# Nanobody mutations against glycine cleavage system H protein

The target is bacterial glycine cleavage system H protein.

Target sequence: MSDKKYSREHEWVETGADGIATIGITVHAQDALGDVVFVDLPEVGRVLAAGEVAGVVESVKAAADVYAPLSGEVTEVNEGLRNDPSLANSDPLGAGWFFRVRPSAPDEFGTLLDEPGYAEFVKSAS

Starting nanobody, numbered sequentially along the chain: QVQLQESGGGLVQAGGSLRLSCAASGSIDDIDRMGWYRQAPGKQREFVAISGRRGTNYAGSVKGRFTISRDNAKNTVYLQMNSLEPEDTAVYYCNVRYQGERYWGQGTQVTVSA

Co-folded model of the target and the binder:
């Protein structure tokens, strides 16, 4: 069973043992975007509200906003991704992570989809 | 509506330099990011360089040889292309993102002879 949760905006969320949530874009999102060439990541220390635009991902064919799936303070951004945006394509669920937050509103986790729910959402949206 | 005008293309020998310019006009007051893409005949359009709110990025094939810069007062982006190679031959397109929409110029030809 996957530990990842998903937003309807095509972000994944995975919480580590320390309570820090790691956020990236889904396999579906990177496939729809094509070759990613640029990312705009939030600043460390920025306080995000759930649903707020946290960054931008841009491919050769499209640009899309990356939304915060949870409220919280940004604790880390993936400098490796900034330096090599193609990680969003080659390893979107792992090395291609975008940013990390310390969640400030635990009840927000209940608004996220589990893996079967996200798969159904993607199927119904297509 | 944003309109883009590229200039500075031309024919140059390998090892040479060119500087491209792209001026954005229209009812605009804050352009999110400006960049360059290129397309050789029979190939897909590929990324060259982007200058955004935070930082810049370059395609690996041009890093160290090309430099992107901006003059925000003129809404103009530049691409300084040094140490040009025949493989750099392409139509170069200016691209901007403004209010969530992407706008493209008509392109300027760069031809690098051996």
């Amino acid at each position: 069973m996957s530990d990842k949760k998903y937003s309807r905006e095509h972000e994944w969320v995975e919480t580590g043992a320390d309570g820090i949530a790691t956020i990236g874009i889904t396999v579906h999102a990177q496939d729809a975007l094509g070759d990613v060439v640029f990312v705009d990541l939030p600043e460390v220390g920025r306080v995000l509200a759930a649903g707020e635009v946290a960054g931008v991902v841009e491919s050769v064919k499209a640009a899309a906003d990356v939304y915060a799936p949870l409220s919280g303070e940004v604790t880390e951004v993936n400098e490796g991704l900034r330096n090599d945006p193609s990680l969003a394509n080659s390893d979107p669920l792992g090395a291609g992570w975008f940013f990390r937050v310390r969640p400030s509103a635990p009840d927000e986790f209940g608004t996220l989809l589990d893996e079967p729910g996200y798969a159904e959402f993607v199927k119904s949206a297509s | 509506q944003v309109q883009l005008q590229e200039s500075g293309g031309g024919l140059v020998q390998a090892g040479g330099s060119l500087r491209l310019s792209c001026a954005a006009s229209g009812s605009i007051d804050d352009i999110d990011r400006m960049g360059w893409y290129r397309q050789a005949p029979g190939k897909q359009r590929e990324f060259v360089a982007i200058s955004g709110r935070r930082g810049t990025n370059y395609a690996g094939s041009v890093k160290g040889r090309f430099t992107i810069s901006r003059d925000n007062a003129k809404n103009t982006v530049y691409l300084q292309m040094n140490s040009l190679e025949p493989e750099d031959t392409a139509v170069y397109y200016c691209n901007v993102r403004y209010q969530g929409e992407r706008y493209w110029g008509q392109g300027t030809q760069v031809t690098v002879s051996a």

All structures and effects on binding described here come from computational prediction, and none has been measured in the laboratory.

## Round 1: D29T/D32E

With D29T/D32E, the binder is predicted to hold the target about as firmly as the starting design, which stays the reference. These CDR1 mutations remove one acidic side chain and lengthen another. Neither design has a reliable placement on the target, so there are no contacts to compare.

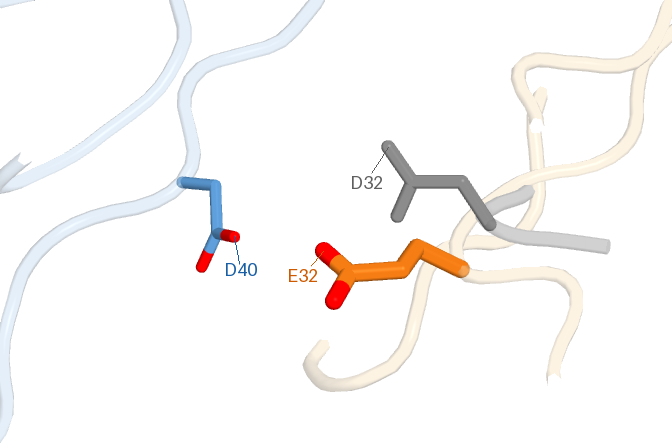
D32E near target D40, with the old side chain in gray, the new one in orange and the target in blue. Throughout, dashed lines are the polar contacts of just the one model drawn; only those that persist from model to model count as bonds in the text.

## Round 2: R33K

Under R33K, interaction with the target is expected to be disfavoured. Lysine keeps the positive charge in CDR1 but offers fewer hydrogen-bond donors than arginine. The binding mode is uncertain before and after, so contacts cannot explain the decline, and R33 stays.

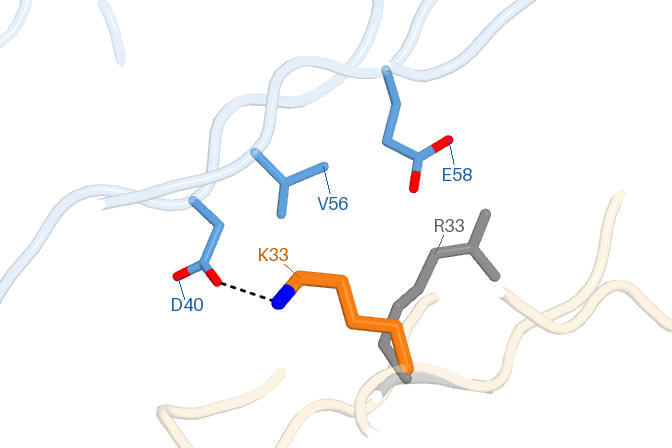
R33K with target D40, V56 and E58, the old binder superimposed on the new pose.

## Round 3: G55N

G55N on the target is a predicted improvement. The binder now takes up a defined position, with N55 in CDR2 resting against target F38 and R82 and hydrogen bonding to the backbone of that arginine. Asparagine plausibly supplies contact surface that glycine lacks, and it may also make the loop less flexible. This variant becomes the reference.

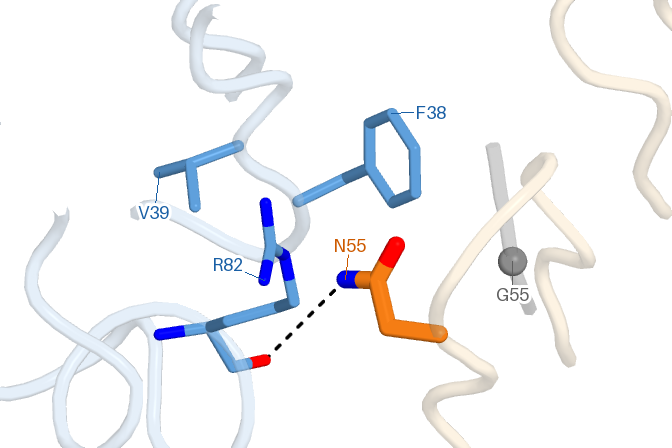
G55N with target F38, V39 and R82.

## Round 4: N57G

The N57G variant is predicted to bind far less avidly than the reference. N57 in CDR2 hydrogen bonds to the backbone of target V37, a strand residue, and lies against target P85. With glycine the complex is no longer well defined, which suggests that the asparagine helps align CDR2 with the strand. N57 is kept.

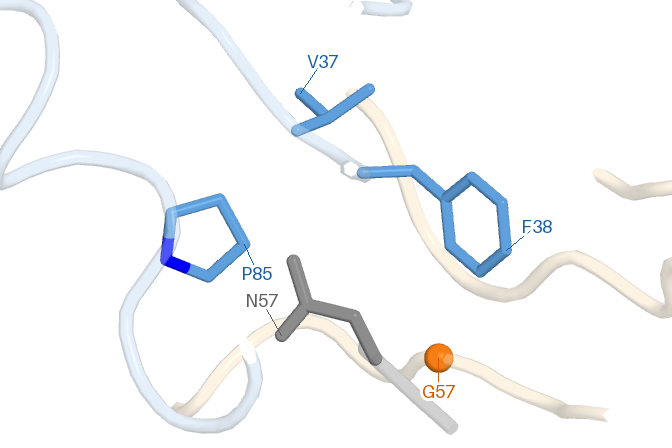
N57G with target V37, F38 and P85.

## Round 5: R54N

For R54N, the computed strength of binding stays about level. R54 in CDR2 forms a salt bridge with target E43 but also presses against the like-charged target R82, whereas N54 only grazes E43.

Elsewhere, binder R102 gains a hydrogen bond to the target A62 backbone, and binder D32 no longer sits close to the like-charged target D40. Binder N55 loses its bond to the target R82 backbone, and binder N57 its contact with target P85. Gains and losses appear to cancel, and the reference is unchanged.

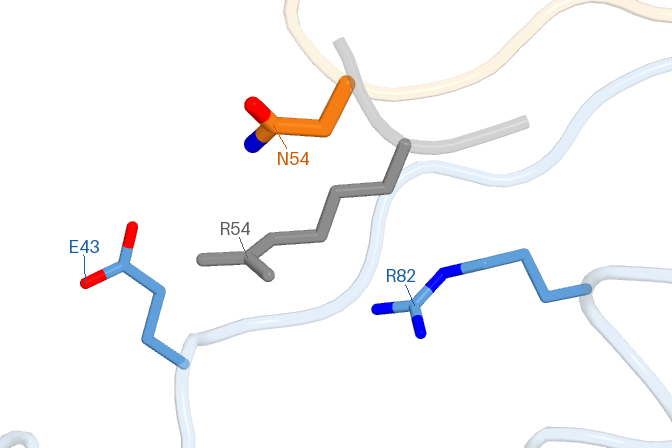
R54N with target E43 and R82.

## Round 6: N55D/R102W

Predicted binding under N55D/R102W is severely impaired. In the reference, N55 contacts target F38 and R82, while R102 in CDR3 forms a salt bridge with target E58. The variant cannot be placed reliably. Losing that charge pair or setting a carboxylate against F38 could be responsible, but the effects cannot be separated. Both mutations are dropped.

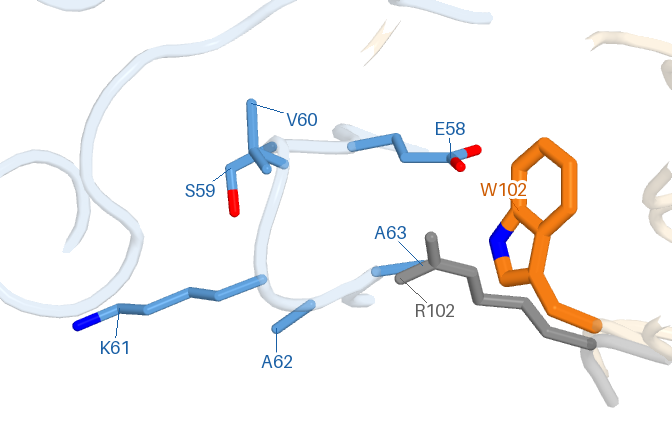
R102W overlaid on the earlier design's pose, with target E58 through A63.

## Round 7: R97D

With R97D, the modelled binder holds the target much less firmly. R97 in CDR3 leans on target V56, and with aspartate no clear binding mode remains. A short acidic side chain probably suits neither that valine nor a site containing target D40, E58 and D65. The reference stands.

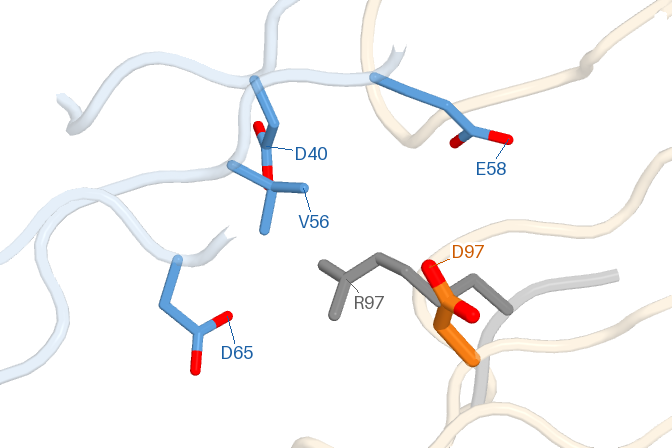
R97D with target D40, V56, E58 and D65.

## Round 8: R97W

Under R97W, interaction with the target is predicted to be disfavoured. Tryptophan could in principle cover target V56 as the arginine does, yet the binder's position becomes uncertain. Hydrophobic bulk alone seems insufficient here, and the mutation is discarded.

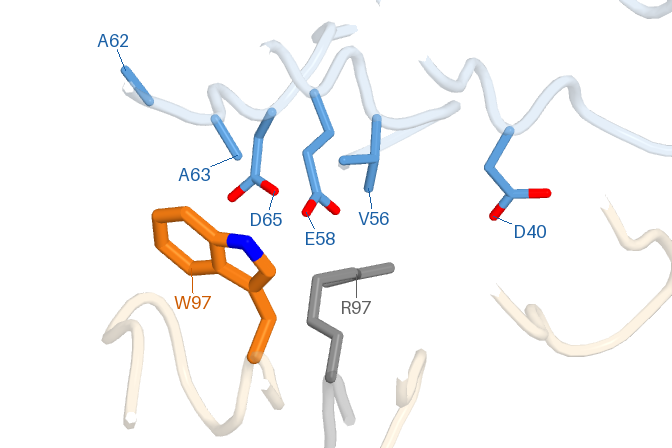
R97W with target D40, V56, E58, A62, A63 and D65.

## Round 9: R97V

R97V on the target is a predicted impairment. Valine gives up the contact with target V56 and only brushes target E58, presumably for lack of reach.

CDR2 also changes partners. Binder R54 gains a salt bridge with target D40 and a hydrogen bond to the target L41 backbone, but leaves target R82. Binder N55 shifts its hydrogen bond from the backbone of target R82 to that of V39. These contacts apparently fail to compensate, so the reference stays.

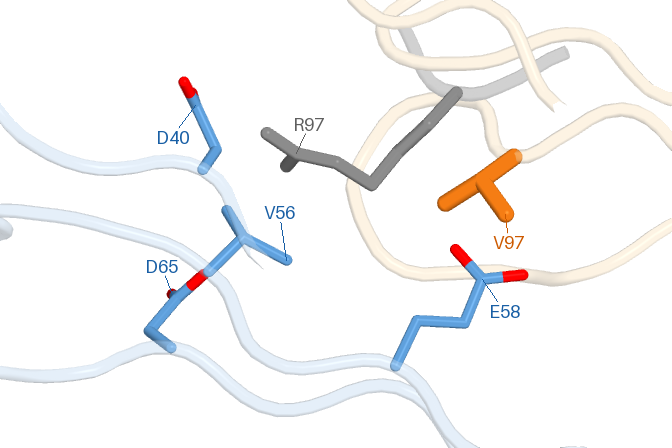
R97V with target D40, V56, E58 and D65.

## Round 10: N55R

The N55R variant is expected to bind far less avidly than the reference. The contacts of N55 with target F38 and R82 give way to an unresolved complex. Arginine may be too long for this spot, and it would bring a positive charge up against R82. N55 is retained.

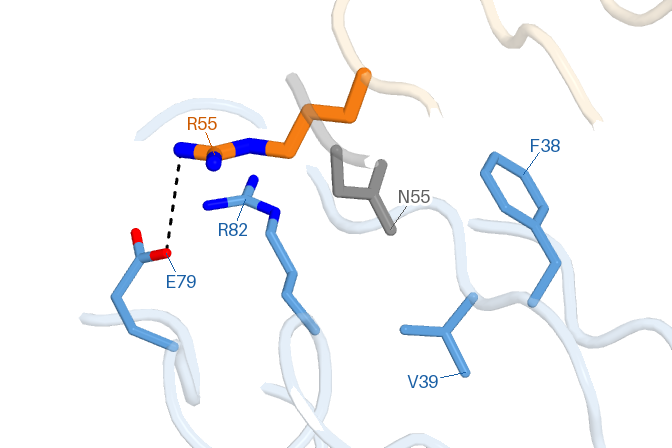
N55R with target F38, V39, E79 and R82.

## Round 11: R97Y

For R97Y, the predicted strength of binding grows greatly. Tyrosine keeps the contact with target V56, extends it to target A63 and hydrogen bonds to target D65, although binder N57 loses touch with target P85. The chemistry appears well matched to these strands, with a flat ring over small nonpolar side chains and a hydroxyl available to the aspartate. The reference now carries G55N/R97Y.

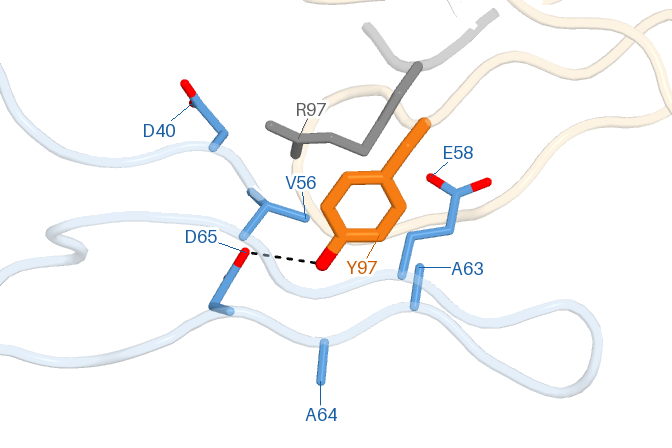
R97Y with target D40, V56, E58, A63, A64 and D65.

## Round 12: I50V/N95S

Modelled binding under I50V/N95S is heavily impaired. I50 in CDR2 sits against target F38, while N95 in CDR3 makes only glancing contact with target E58. Shortening both leaves no dependable pose. Reduced cover of F38 is a plausible cause, but neither mutation is tested alone, and neither is kept.

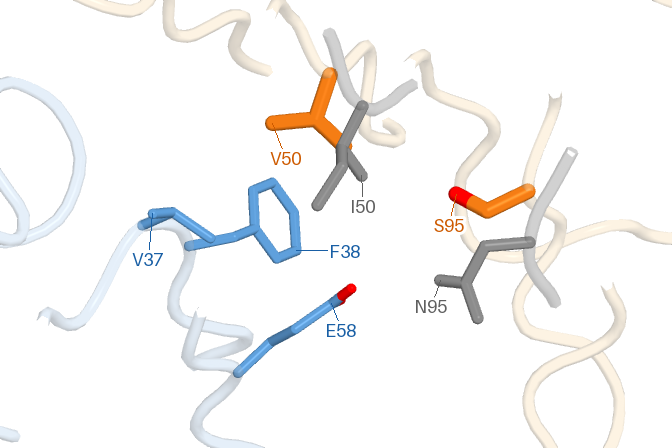
I50V/N95S with target V37, F38 and E58.

## Round 13: R102T

With R102T, the binder is predicted to hold the target far less firmly. In the reference, R102 pairs with target E58, lies along E58, A62 and A63, and hydrogen bonds to the backbone of target loop residues S59 and V60. Threonine merely skims A63, and a new bond from binder framework Y37 to the S59 backbone does not offset the loss. Arginine's reach, charge and donor groups probably all contribute, and R102 stays.

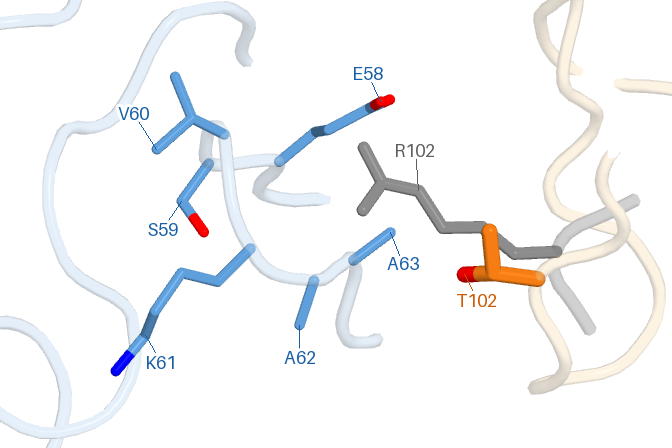
R102T with target E58 through A63.

## Round 14: G52P/N57W

Under G52P/N57W, interaction with the target is expected to be strongly disfavoured. In the reference CDR2, G52 lightly touches target F38 and N57 bonds to the target V37 backbone, but the variant has no settled position. Proline may distort the loop, and tryptophan may not reproduce the hydrogen bond. Their shares are unknown, and both are dropped.

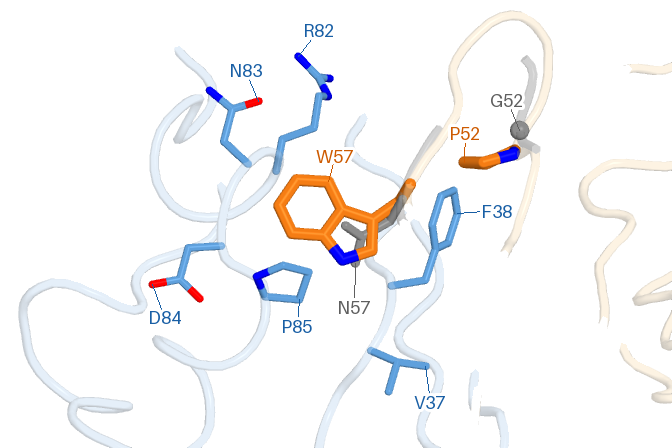
G52P/N57W overlaid on the earlier design's pose, with target V37, F38 and R82 through P85.

## Round 15: Y97I

Y97I on the target is a large predicted impairment. Y97 spans target V56 and A63 and bonds to target D65, whereas the isoleucine variant cannot be positioned with confidence. A branched aliphatic side chain has neither the flat face nor the polar tip, which may explain the loss. The reference is unchanged.

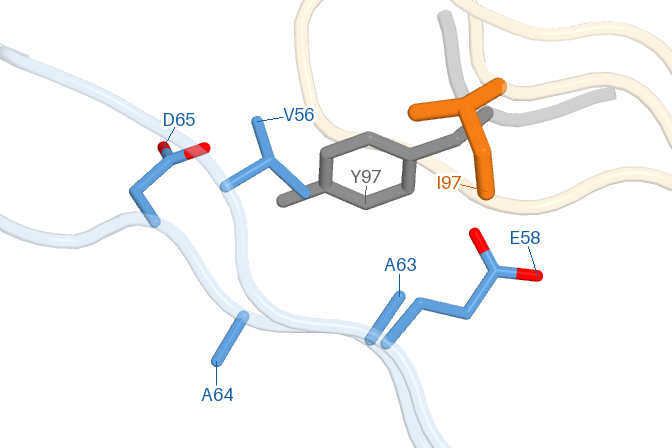
Y97I overlaid on the earlier design's pose, with target V56, E58, A63, A64 and D65.

## Round 16: Y97F

The Y97F variant is predicted to bind much less avidly than the reference. Phenylalanine keeps the ring that meets target V56 and A63 and lacks only the hydroxyl, yet the binding mode becomes uncertain. This points to hydrogen bonding with target D65 as a major part of tyrosine's advantage. Y97 is kept.

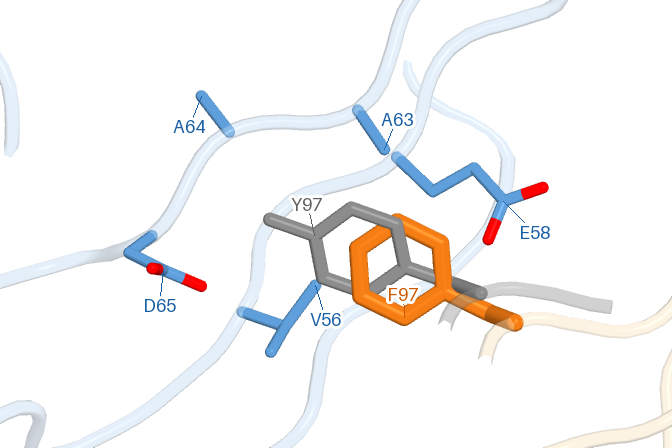
Y97F with target V56, E58, A63, A64 and D65.

## Round 17: D30N/G100S

For D30N/G100S, the computed strength of binding grows. G100 in CDR3 has no lasting contact, while S100 hydrogen bonds to target D65. Binder R33 also gains contact with target V56. Position 30 in CDR1 has no consistent partner before or after, though removing its charge could ease the approach to an acidic surface. Serine offers the more direct explanation, but the two effects are not isolated. Both mutations enter the reference.

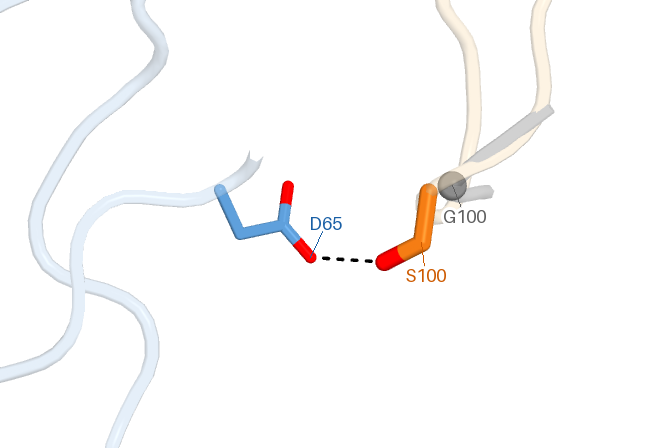
G100S with target D65.

## Round 18: Y97F/R102Y

Predicted binding under Y97F/R102Y is greatly impaired. In the reference, Y97 covers target V56, A63, A64 and D65 and bonds to both the side chain and backbone of D65. R102 pairs with target E58 and bonds to the backbone of target S59, V60 and A62. The variant has no trustworthy pose. Y97F is already very costly alone, so the effect of R102Y is unclear, and neither is adopted.

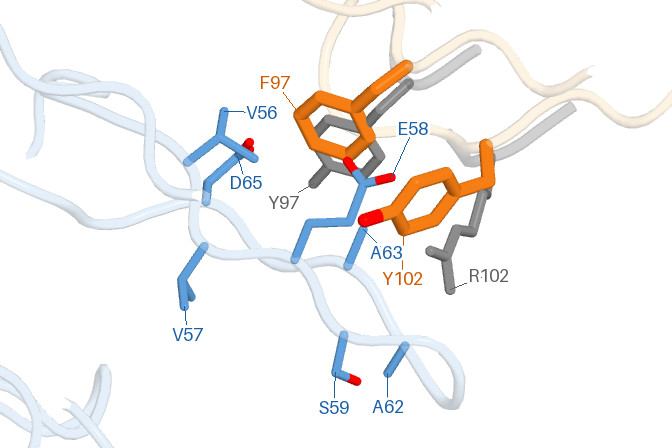
Y97F/R102Y overlaid on the earlier design's pose, with target V56 through S59, A62, A63 and D65.

## Final design: D30N/G55N/R97Y/G100S

The best design is the reference from round 17. It is predicted to bind far better than the starting nanobody, and its interface is modelled with confidence.

Final sequence: QVQLQESGGGLVQAGGSLRLSCAASGSIDNIDRMGWYRQAPGKQREFVAISGRRNTNYAGSVKGRFTISRDNAKNTVYLQMNSLEPEDTAVYYCNVYYQSERYWGQGTQVTVSA

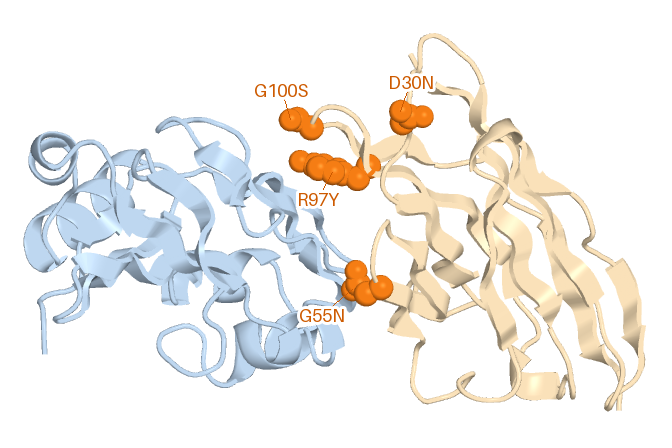
The final complex, with the target in pale blue, the binder in pale orange and the D30N/G55N/R97Y/G100S side chains as orange spheres.

## What this target wants from a binder

The predictions favour a CDR3 that meets the target's acidic residues while covering the small nonpolar ones beside them. Binder position 97 does best as tyrosine, with its ring over target V56 and A63 and its hydroxyl available to target D65, which binder S100 also engages. Position 102 favours arginine, which reaches both target E58 and the adjoining loop backbone. Binder R33 likewise pairs with E58 and rests on target F38 and V56.

In CDR2, the predictions favour neutral amides: N55 against target F38 and R82, and N57 at the target V37 backbone. Binder I50 adds nonpolar contact with F38, while in the framework F47 meets target V37, and Y37 and R45 meet target V60. Binder position 54 is more tolerant, accepting asparagine despite losing its salt bridge.

The models argue against removing the Y97 hydroxyl, putting acidic or aliphatic residues or tryptophan at 97, shortening R102 to threonine, stripping the side chain from N57, or placing arginine at 55 beside target R82.